The starting design is a nanobody (VHH) directed at a predicted transcriptional regulator from Methanopyri that contains a DNA-binding helix-turn-helix domain.

Target sequence: MAEQKPYYGAWPCHPRDLVEEGVTTSARRARIVLRKYVLGQSEEEIAEEEDISLKSVKYHLEKAEEEGLIDYVKEKFVESE

Starting nanobody: QVQLVESGGGLVQPGGSLRLSCAASGFTSSNYIEYWVRQAPGKGPEWLSHMLANGGFTKYTDSVKGRFTISRDNAKNTLYLQMNSLKPDDTAVYYCVADDLLYFGGDYWGQGTQVTVSS

The predicted pose of the binder on its target:
């Protein structure tokens, strides 16, 4: 009865899954990284969309760099050459 | 309300081509990843290709790479799948799917369009 869940290849890193897999401790931080590096939003747009200060956006990006989250997301979304 | 409508399926001979369309409504296009899935009779769904609504980050499963091309027309909010060099094994119902990249809300699926590749 049970079926193996289909593999999506470079399926994007949904914030829920990133937290569940232990890549980051914060779903908001994962959203901020996706907004910046996948959706191409400016830090100001991110602050508005997340309803937080620009300072908080920058803090989350600093922590995401320390966690390796930014590199993880970029690796998952970059086309192979 | 979110709606996805596929079209362009049909009967085609091996080696032929089809272009599938997926017209989307009810989304802002910026936060969604869109993709094509197919399901052959008696089998589970197979993810084929995805594209961001902004046109970036295309990817293909190995079985269609080089033969299928995903694209989109943002002015029409329409996703396309150009399918070339079709094989009998490509026979399936093809679905357009959209998912919110940032927030959990579940997948939105179209009703599907039948593609049949047969002599």
């Amino acid at each position: 009865m049970a079926e193996q869940k289909p593999y999506y290849g470079a399926w994007p890193c949904h914030p829920r899954d990133l937290v569940e897999e232990g890549v980051t401790t914060s779903a908001r931080r994962a959203r901020i990284v996706l907004r910046k590096y996948v959706l191409g939003q400016s830090e100001e747009e991110i602050a508005e969309e997340e309803d937080i200060s620009l300072k908080s956006v920058k803090y989350h990006l600093e922590k995401a760099e320390e966690e390796g989250l930014i590199d993880y997301v970029k690796e998952k979304f970059v086309e192979s050459e | 309300q979110v709606q996805l409508v596929e079209s362009g399926g049909g009967l085609v001979q091996p080696g032929g081509s089809l272009r599938l369309s997926c017209a989307a409504s009810g989304f802002t296009s910026s936060n969604y990843i869109e993709y094509w899935v197919r399901q052959a009779p008696g089998k589970g769904p197979e993810w084929l290709s995805h594209m961001l609504a902004n046109g970036g980050f295309t990817k293909y499963t190995d079985s269609v790479k080089g033969r299928f091309t995903i694209s989109r027309d943002n002015a029409k909010n329409t996703l396309y799948l150009q399918m070339n060099s079709l094989k009998p094994d490509d026979t399936a119902v093809y679905y357009c799917v959209a998912d919110d990249l940032l927030y959990f809300g579940g997948d939105y699926w179209g009703q599907g369009t039948q593609v049949t590749v047969s002599s």

Residues are numbered sequentially along each chain, not by an antibody convention. All structures and effects on binding are computed rather than measured.

The binder's CDR3 lies against the target's helices. There, Leu101 and Leu102 cover a largely hydrophobic patch around target Leu39, Tyr103 hydrogen bonds to target Arg31 and Arg35, and Phe104 rests on target Arg16. In CDR2, Leu52 and Phe57 meet target Val38 and Phe77, while Ile33 of CDR1 touches target Trp11. Each mutant is built on the best design so far, called the template.

The first mutant is N31D+F57Y+D100S+L102I. Binder Asn31 and Asp100 only graze the target, Phe57 contacts target Val38, Phe77 and Val78, and Leu102 sits among target Arg31, Leu34, Arg35 and Leu39. So altered, the binder is predicted to bind less readily. No reliable pose emerges, so contacts cannot explain the loss.

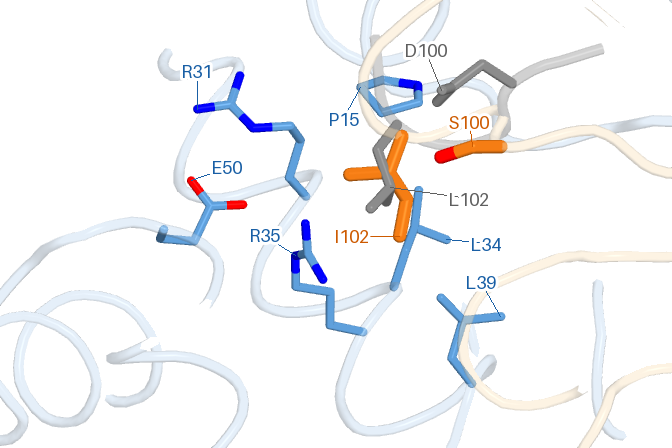
L102I and D100S near target Arg31, Leu34, Arg35 and Leu39, with old side chains gray, new ones orange and target residues blue. The close-ups each come from a single predicted structure, whose polar contacts are dashed; the text follows the consensus of the predictions, so the two can differ.

L101K+Y103W replaces a leucine lying against target Val38 and Leu39 and the tyrosine bonded to target Arg31 and Arg35. Predicted binding trails the template's by a wide margin, and the pose is uncertain. Lysine may bring charge onto a nonpolar patch, while tryptophan lacks the tyrosine's hydroxyl.

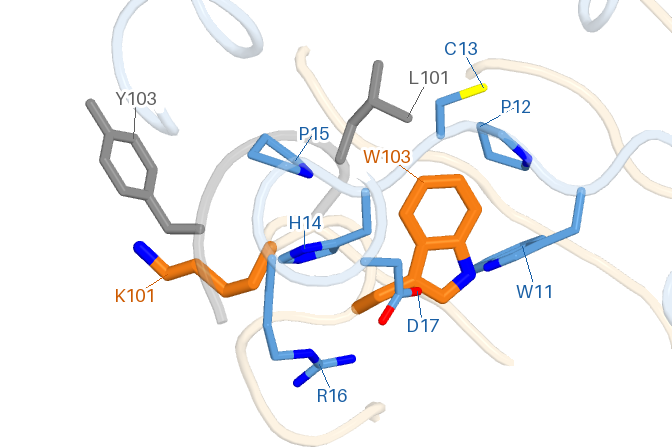
Y103W and L101K, overlaid on the template's pose, near target Trp11, His14 and Arg16.

S30Y+I33P+L102Y+Y103R changes Ser30, which brushes target Leu39, Ile33 on target Trp11, and both CDR3 residues that contact target Arg31. This mutant performs far worse than the template in the prediction and has no dependable placement. An arginine introduced beside the target's arginines could be repelled.

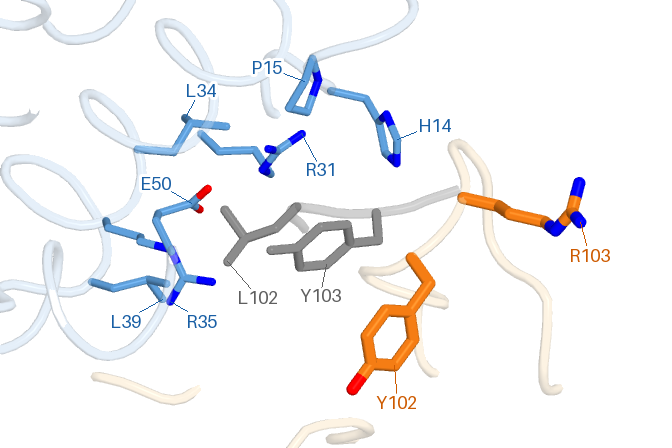
L102Y and Y103R, overlaid on the template's pose, near target Arg31, Arg35 and Glu50.

In L52F+F104D, the outgoing leucine touches target Val38 and Phe77, and the phenylalanine touches target Arg16. The pair is expected to weaken binding greatly, and it yields no credible complex. Aspartate complements arginine in charge, but perhaps cannot replace a broad ring lying against it.

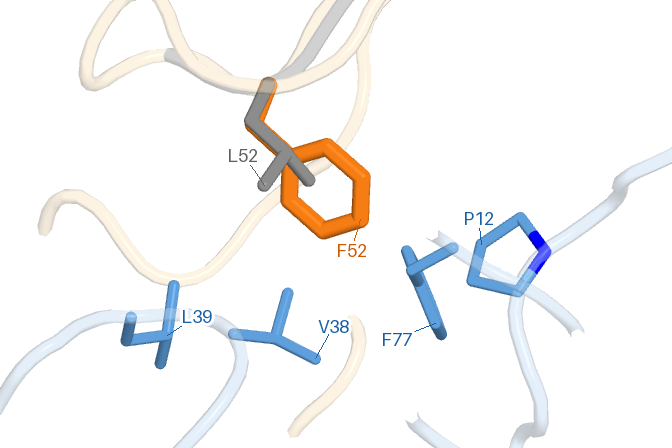
L52F, overlaid on the template's pose, near target Val38, Leu39 and Phe77.

A53G+T58K+L102A+G106S alters two residues without steady contacts (Ala53 and Gly106), Thr58 at the fringe of target Glu79, and Leu102 on the target's helical patch. According to the model, it likely diminishes binding. The pose is unresolved, though alanine would presumably leave much of that patch uncovered.

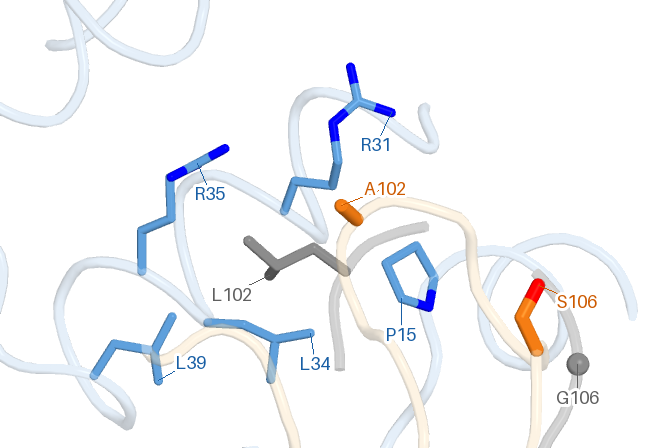
L102A and G106S, overlaid on the template's pose, near target Arg31, Leu34 and Arg35.

H50V+T58Y+D99E+D100E replaces His50, which rests on target Ala10, and three residues that merely skim target Glu79, Trp11 and His14, respectively. The combination is computed to be strongly affinity-enhancing and becomes the template.

Binder Glu99 now lies against target Tyr7 and forms a salt bridge with target Arg16, and Glu100 makes a backbone hydrogen bond to target His14. Val50 keeps the contact with target Ala10, while Tyr58 only grazes target Ser80 and Glu81. Elsewhere, binder Tyr35 gains target Ala10, and framework residues Val37 and Pro45 gain target Pro6. Glutamate's extra methylene may give position 99 the reach it needs, and the smaller valine may let the target's N-terminal loop settle closer, but no substitution is tested alone.

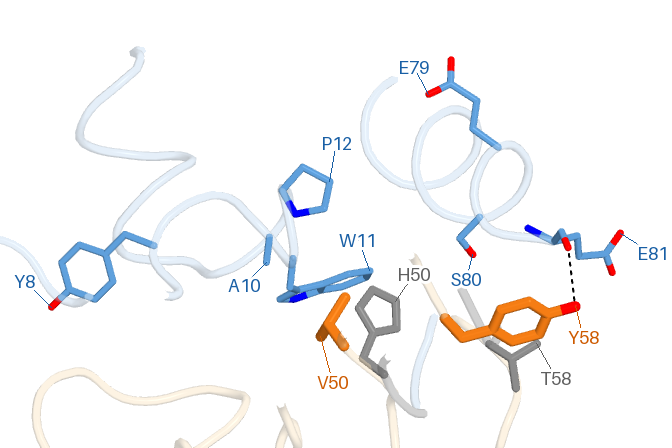
H50V and T58Y near target Ala10, Trp11, Ser80 and Glu81.

V50S+N54W+Y58H+E99Q revisits three of those positions and replaces Asn54, which hydrogen bonds to the backbone of target Val38. The binder is now predicted to bind less readily. Ser50 bonds to the backbone of target Ala10, but Trp54 finds no steady partner, His58 stays peripheral, and the framework loses target Pro6. Neutral Gln99 gives up the salt bridge, a plausible part of the cost.

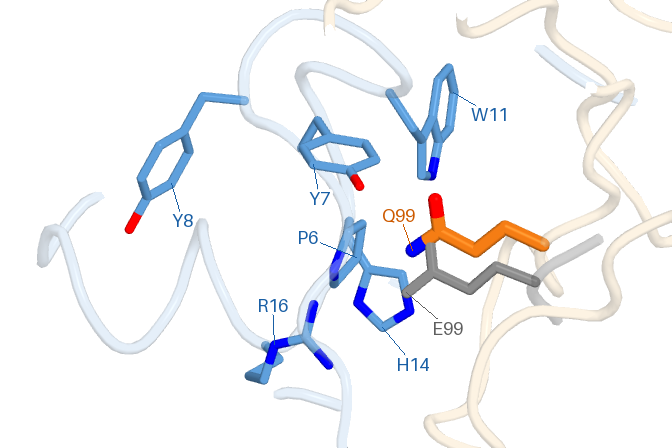
E99Q near target Tyr7, His14 and Arg16.

L52I+Y58R+V97A+D107L changes Leu52, now against target Trp11 and Phe77, the peripheral Tyr58, and two residues on target Tyr7. Of these, Asp107 also hydrogen bonds to that tyrosine and forms a salt bridge with target Lys5. Modelled binding falls far short of the template's. The pose shifts, Ile52 trades target Trp11 for Val38, and the other new side chains make no steady contact. Releasing the target's N-terminal loop probably contributes.

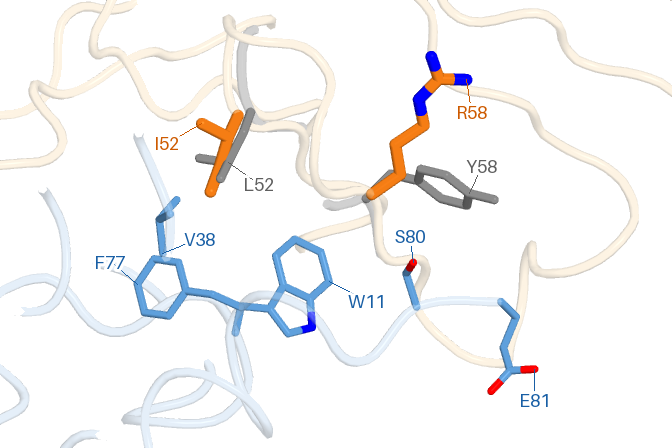
L52I and Y58R near target Trp11, Val38, Phe77 and Ser80.

I33Y+F57L+Y58N+L101K replaces Tyr58 at the rim together with Ile33, Phe57 and Leu101, all of which touch target Trp11. The mutant is predicted to perform far worse than the template and cannot be placed with confidence. Reshaping and charging the nonpolar cluster around that tryptophan is a likely cause.

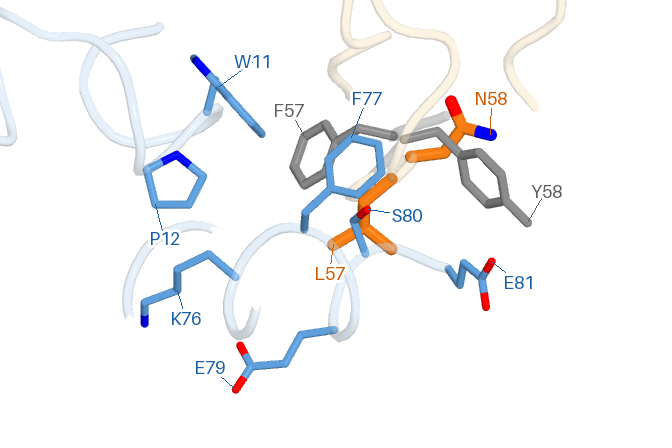
F57L and Y58N, overlaid on the template's pose, near target Trp11, Phe77 and Ser80.

Y35F+Y58D+E99L+D107E alters Tyr35, which lies on target Tyr7 and Ala10, the rim tyrosine, and the acids paired with target Arg16 and Lys5. It is expected to weaken binding severely. In a shifted pose, Phe35 meets target Trp11, Leu99 target His14 and Glu107 target Tyr8, while Asp58 has no steady partner. Both salt bridges vanish, suggesting that length may matter as well as charge at binder position 107.

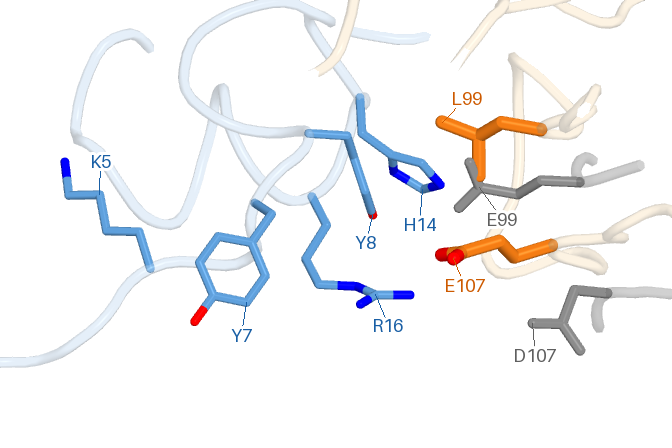
D107E and E99L near target Lys5, Tyr7, Tyr8 and Arg16.

In Y35V+F57Y+L101W+F104Q, the original residues touch target Tyr7 and Ala10 (Tyr35), Trp11 and Phe77 (Phe57), Trp11 and Leu39 (Leu101), and Arg16 (Phe104). The model indicates that binding likely diminishes. Trp101 spreads onto target Leu34, Val38 and Phe77, Tyr57 adds target Pro12, and Gln104 stays on target Arg16. However, Val35 loses target Ala10, and the hydrogen bonds of binder Asn54 and Glu100 disappear. Broader contact need not mean a better fit.

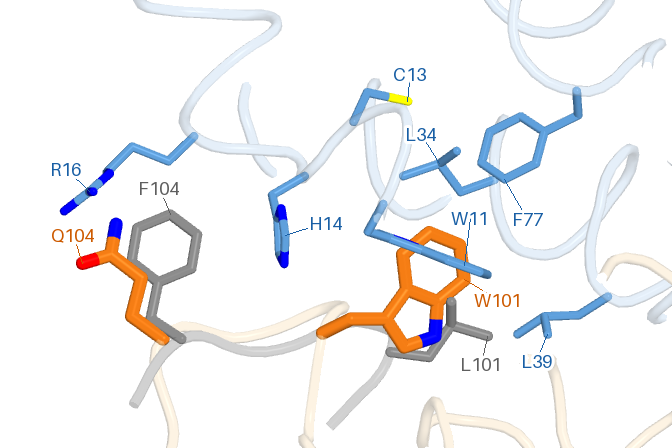
L101W and F104Q near target Trp11, Arg16, Leu34 and Leu39.

S30L+N54D+F57Y+L102Y changes Ser30 near target Leu39, Asn54 at the backbone of target Val38, Phe57 on target Trp11 and Phe77, and Leu102 on target Arg31, Leu34 and Arg35. The set is predicted to be sharply affinity-reducing, with no trustworthy pose. Smaller, isomeric and larger replacements for binder Leu102 have now all accompanied a lost pose, hinting at a shape-specific site.

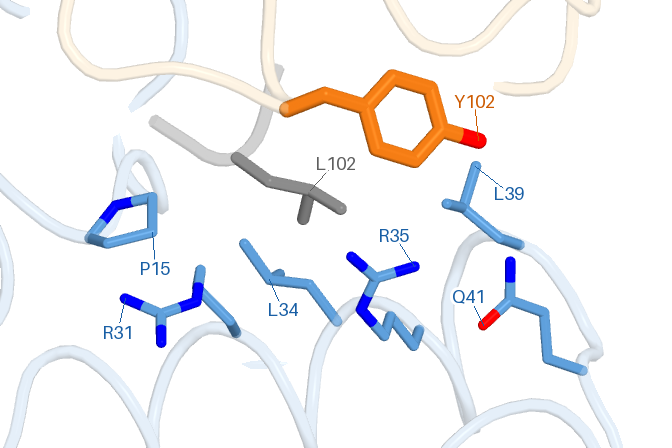
L102Y, overlaid on the template's pose, near target Arg31, Leu34 and Arg35.

I33P+F57Y+V97G+E99Y replaces two residues on target Trp11 (Ile33 and Phe57) and two on target Tyr7 (Val97 and Glu99). The resulting binder is predicted to bind much less readily. Pro33 and Tyr57 keep target Trp11, and Tyr57 bonds to the backbone of target Ala10. Gly97 loses its contact, however, and the salt bridges to target Arg16 and Lys5 both go, which probably outweighs a new one between binder Lys65 and target Glu81.

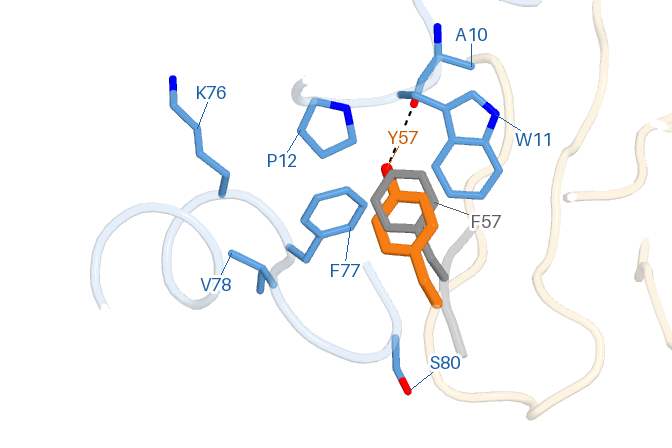
F57Y near target Ala10, Trp11, Pro12 and Phe77.

I33G+Y58S trims the isoleucine on target Trp11 and the tyrosine beside target Ser80 and Glu81. Computed binding trails that of the template. Gly33 hardly reaches the tryptophan, Ser58 remains marginal, and binder Glu100 and Leu101 lose target His14 and Leu39, respectively. New hydrogen bonds from binder Asn54 and Lys59 to the target backbone apparently do not compensate.

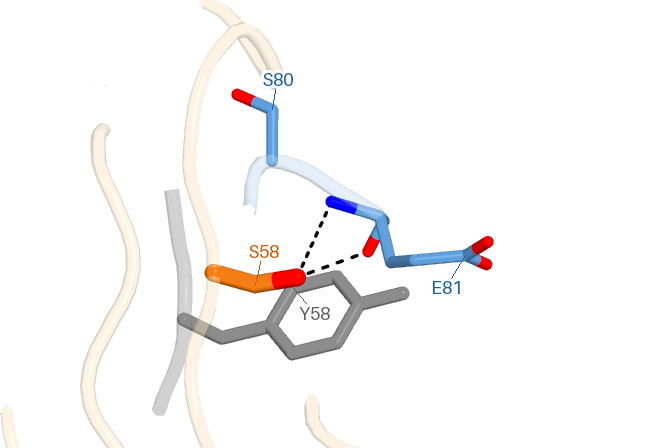
Y58S near target Ser80 and Glu81.

F57Y+Y103S adds a hydroxyl to the ring on target Trp11 and Phe77 and shortens Tyr103, which in this template lies on target Arg31 and hydrogen bonds to target Arg35 and Glu50. In the prediction, it performs far worse than the template. Tyr57 keeps both aromatic partners and bonds to the backbone of target Ala10, whereas Ser103 makes no steady contact. Serine's hydroxyl probably cannot reach the target without the ring.

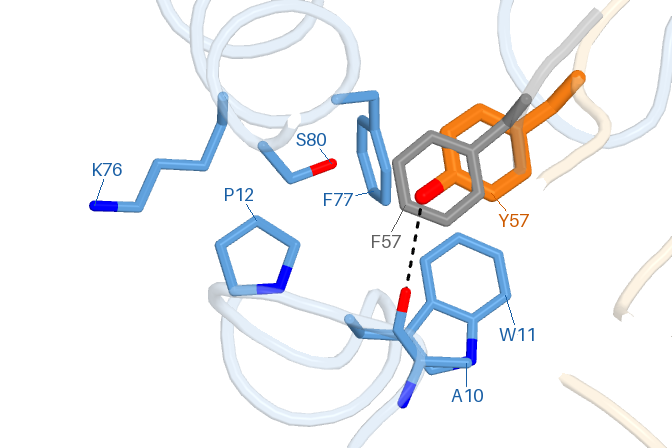
F57Y near target Ala10, Trp11 and Phe77.

A53L+G56K enlarges two CDR2 residues: Ala53, which has no steady contact, and Gly56, which skims target Phe77 and Ser80. The pair is expected to improve binding and is carried forward as the template. Lys56 lies against target Phe77, plausibly through its methylene chain, and the target's acidic tail may suit its charge. Leu53 still has no steady partner, so contacts do not explain any contribution it makes.

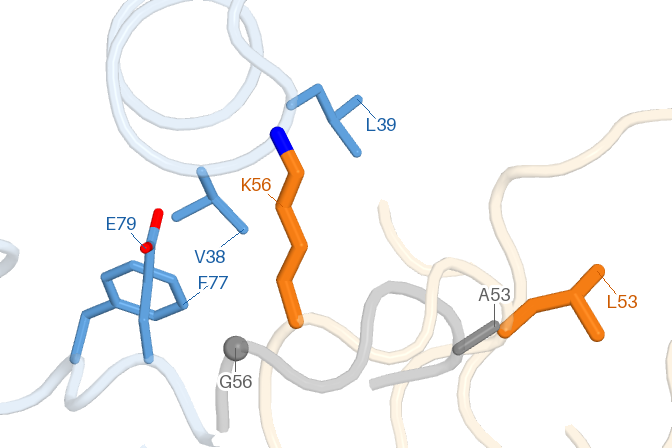
G56K and A53L near target Val38, Leu39, Phe77 and Glu79.

N54Y+L101Q changes Asn54, now only lightly touching target Val38 and Leu39, and Leu101, which sits against target Trp11 and Leu39. By the model's account, binding likely drops steeply, and no reliable pose remains. Glutamine, like lysine earlier, may be too polar for binder position 101, where tryptophan at least preserved a pose.

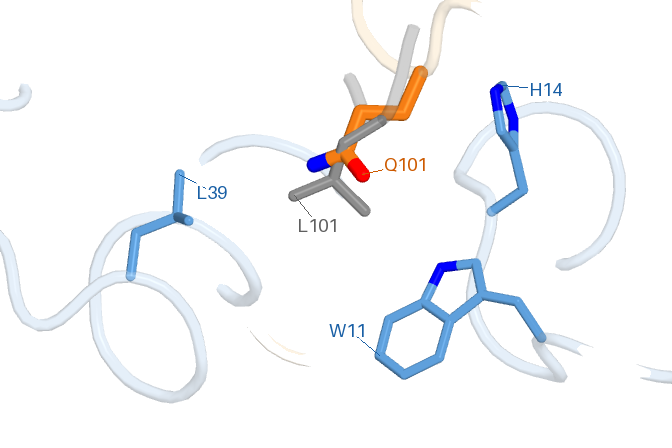
L101Q, overlaid on the template's pose, near target Trp11, His14 and Leu39.

F57L+Y58A removes the ring on target Trp11 and Phe77 and its neighbor at the edge of target Ser80 and Glu81. The change is computed to be affinity-reducing. The binder shifts, leaving Leu57 just brushing target Val78 and Ala58 without a partner. Binder Leu53 picks up target Tyr37 and Val38, but Ile33 loses target Trp11. The ring at position 57 may help fix the binder's orientation.

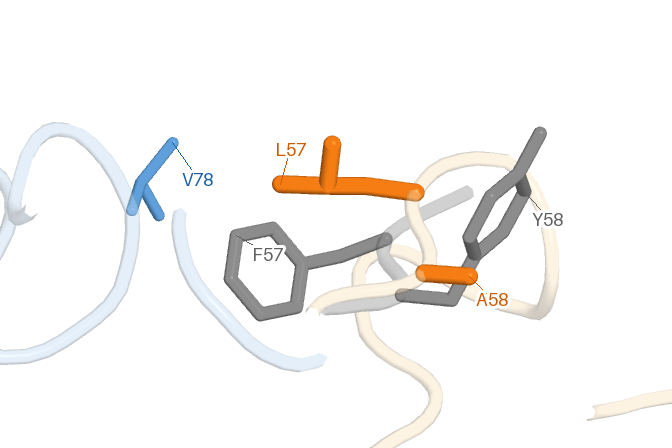
F57L and Y58A near target Val78, with the template overlaid on the new pose.

Y35E+N54Y+E100Q+D107S replaces Tyr35 on target Tyr7 and Ala10, Asn54 near target Val38, Glu100 at target His14, and Asp107 at target Lys5 and Tyr7. This binder is predicted to bind far less readily. The pose shifts, Glu35 and Gln100 make only glancing contact, and Tyr54 makes nothing steady. Ser107 bonds to the target backbone but cannot form a salt bridge, and the framework loses target Pro6. A loosened hold on the N-terminal loop is again a likely cause.

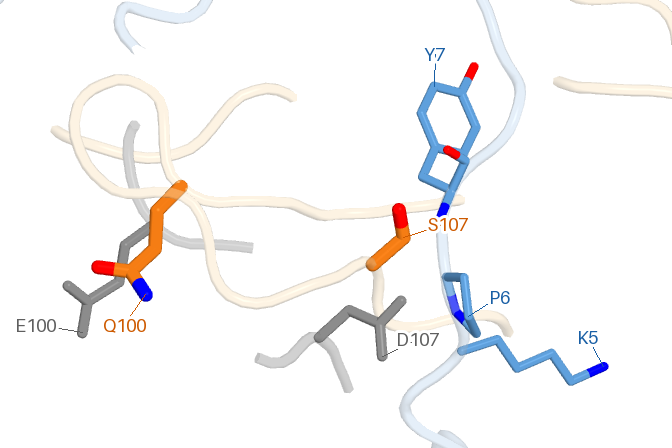
D107S and E100Q near target Lys5, Pro6 and Tyr7.

The best design is therefore H50V+A53L+G56K+T58Y+D99E+D100E. It has a confidently modelled interface and is predicted to bind far better than the starting nanobody.

Final sequence: QVQLVESGGGLVQPGGSLRLSCAASGFTSSNYIEYWVRQAPGKGPEWLSVMLLNGKFYKYTDSVKGRFTISRDNAKNTLYLQMNSLKPDDTAVYYCVAEELLYFGGDYWGQGTQVTVSS

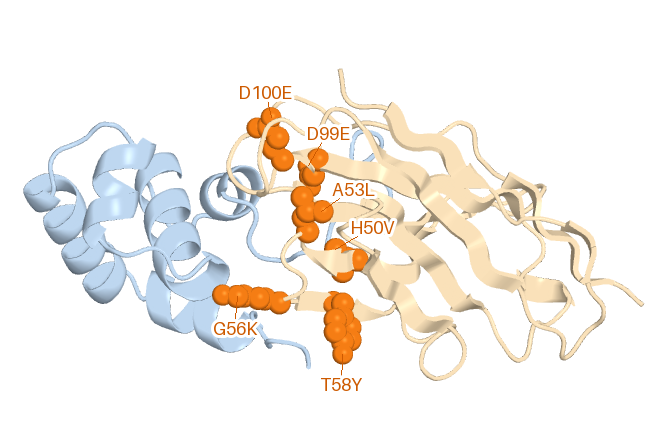
The final complex, with the target pale blue, the binder pale orange and the side chains that differ from the start as orange spheres.

The predictions favor a binder that holds the target's N-terminal loop and helical face together, although grouped substitutions make each position's role an inference. On the loop, they favor binder Glu99 for target Arg16 and Asp107 for target Lys5, with Tyr35 and Val97 against target Tyr7, a compact Val50 at target Ala10, and the framework around target Pro6. Target Trp11 is best surrounded by the binder's nonpolar Ile33, Leu52, Phe57 and Leu101. On the helices, the preference is for binder Leu102 at target Leu34, Tyr103 reaching target Arg35 and Glu50, and Phe104 on target Arg16. At the rim, binder Lys56 adds contact with target Phe77.

The predictions argue against polar side chains at binder position 101, replacing Leu102, Tyr103 or Asp107, removing the charge at 99, and placing bulky rings at 54. They also discourage gaining new contacts at the expense of these anchors.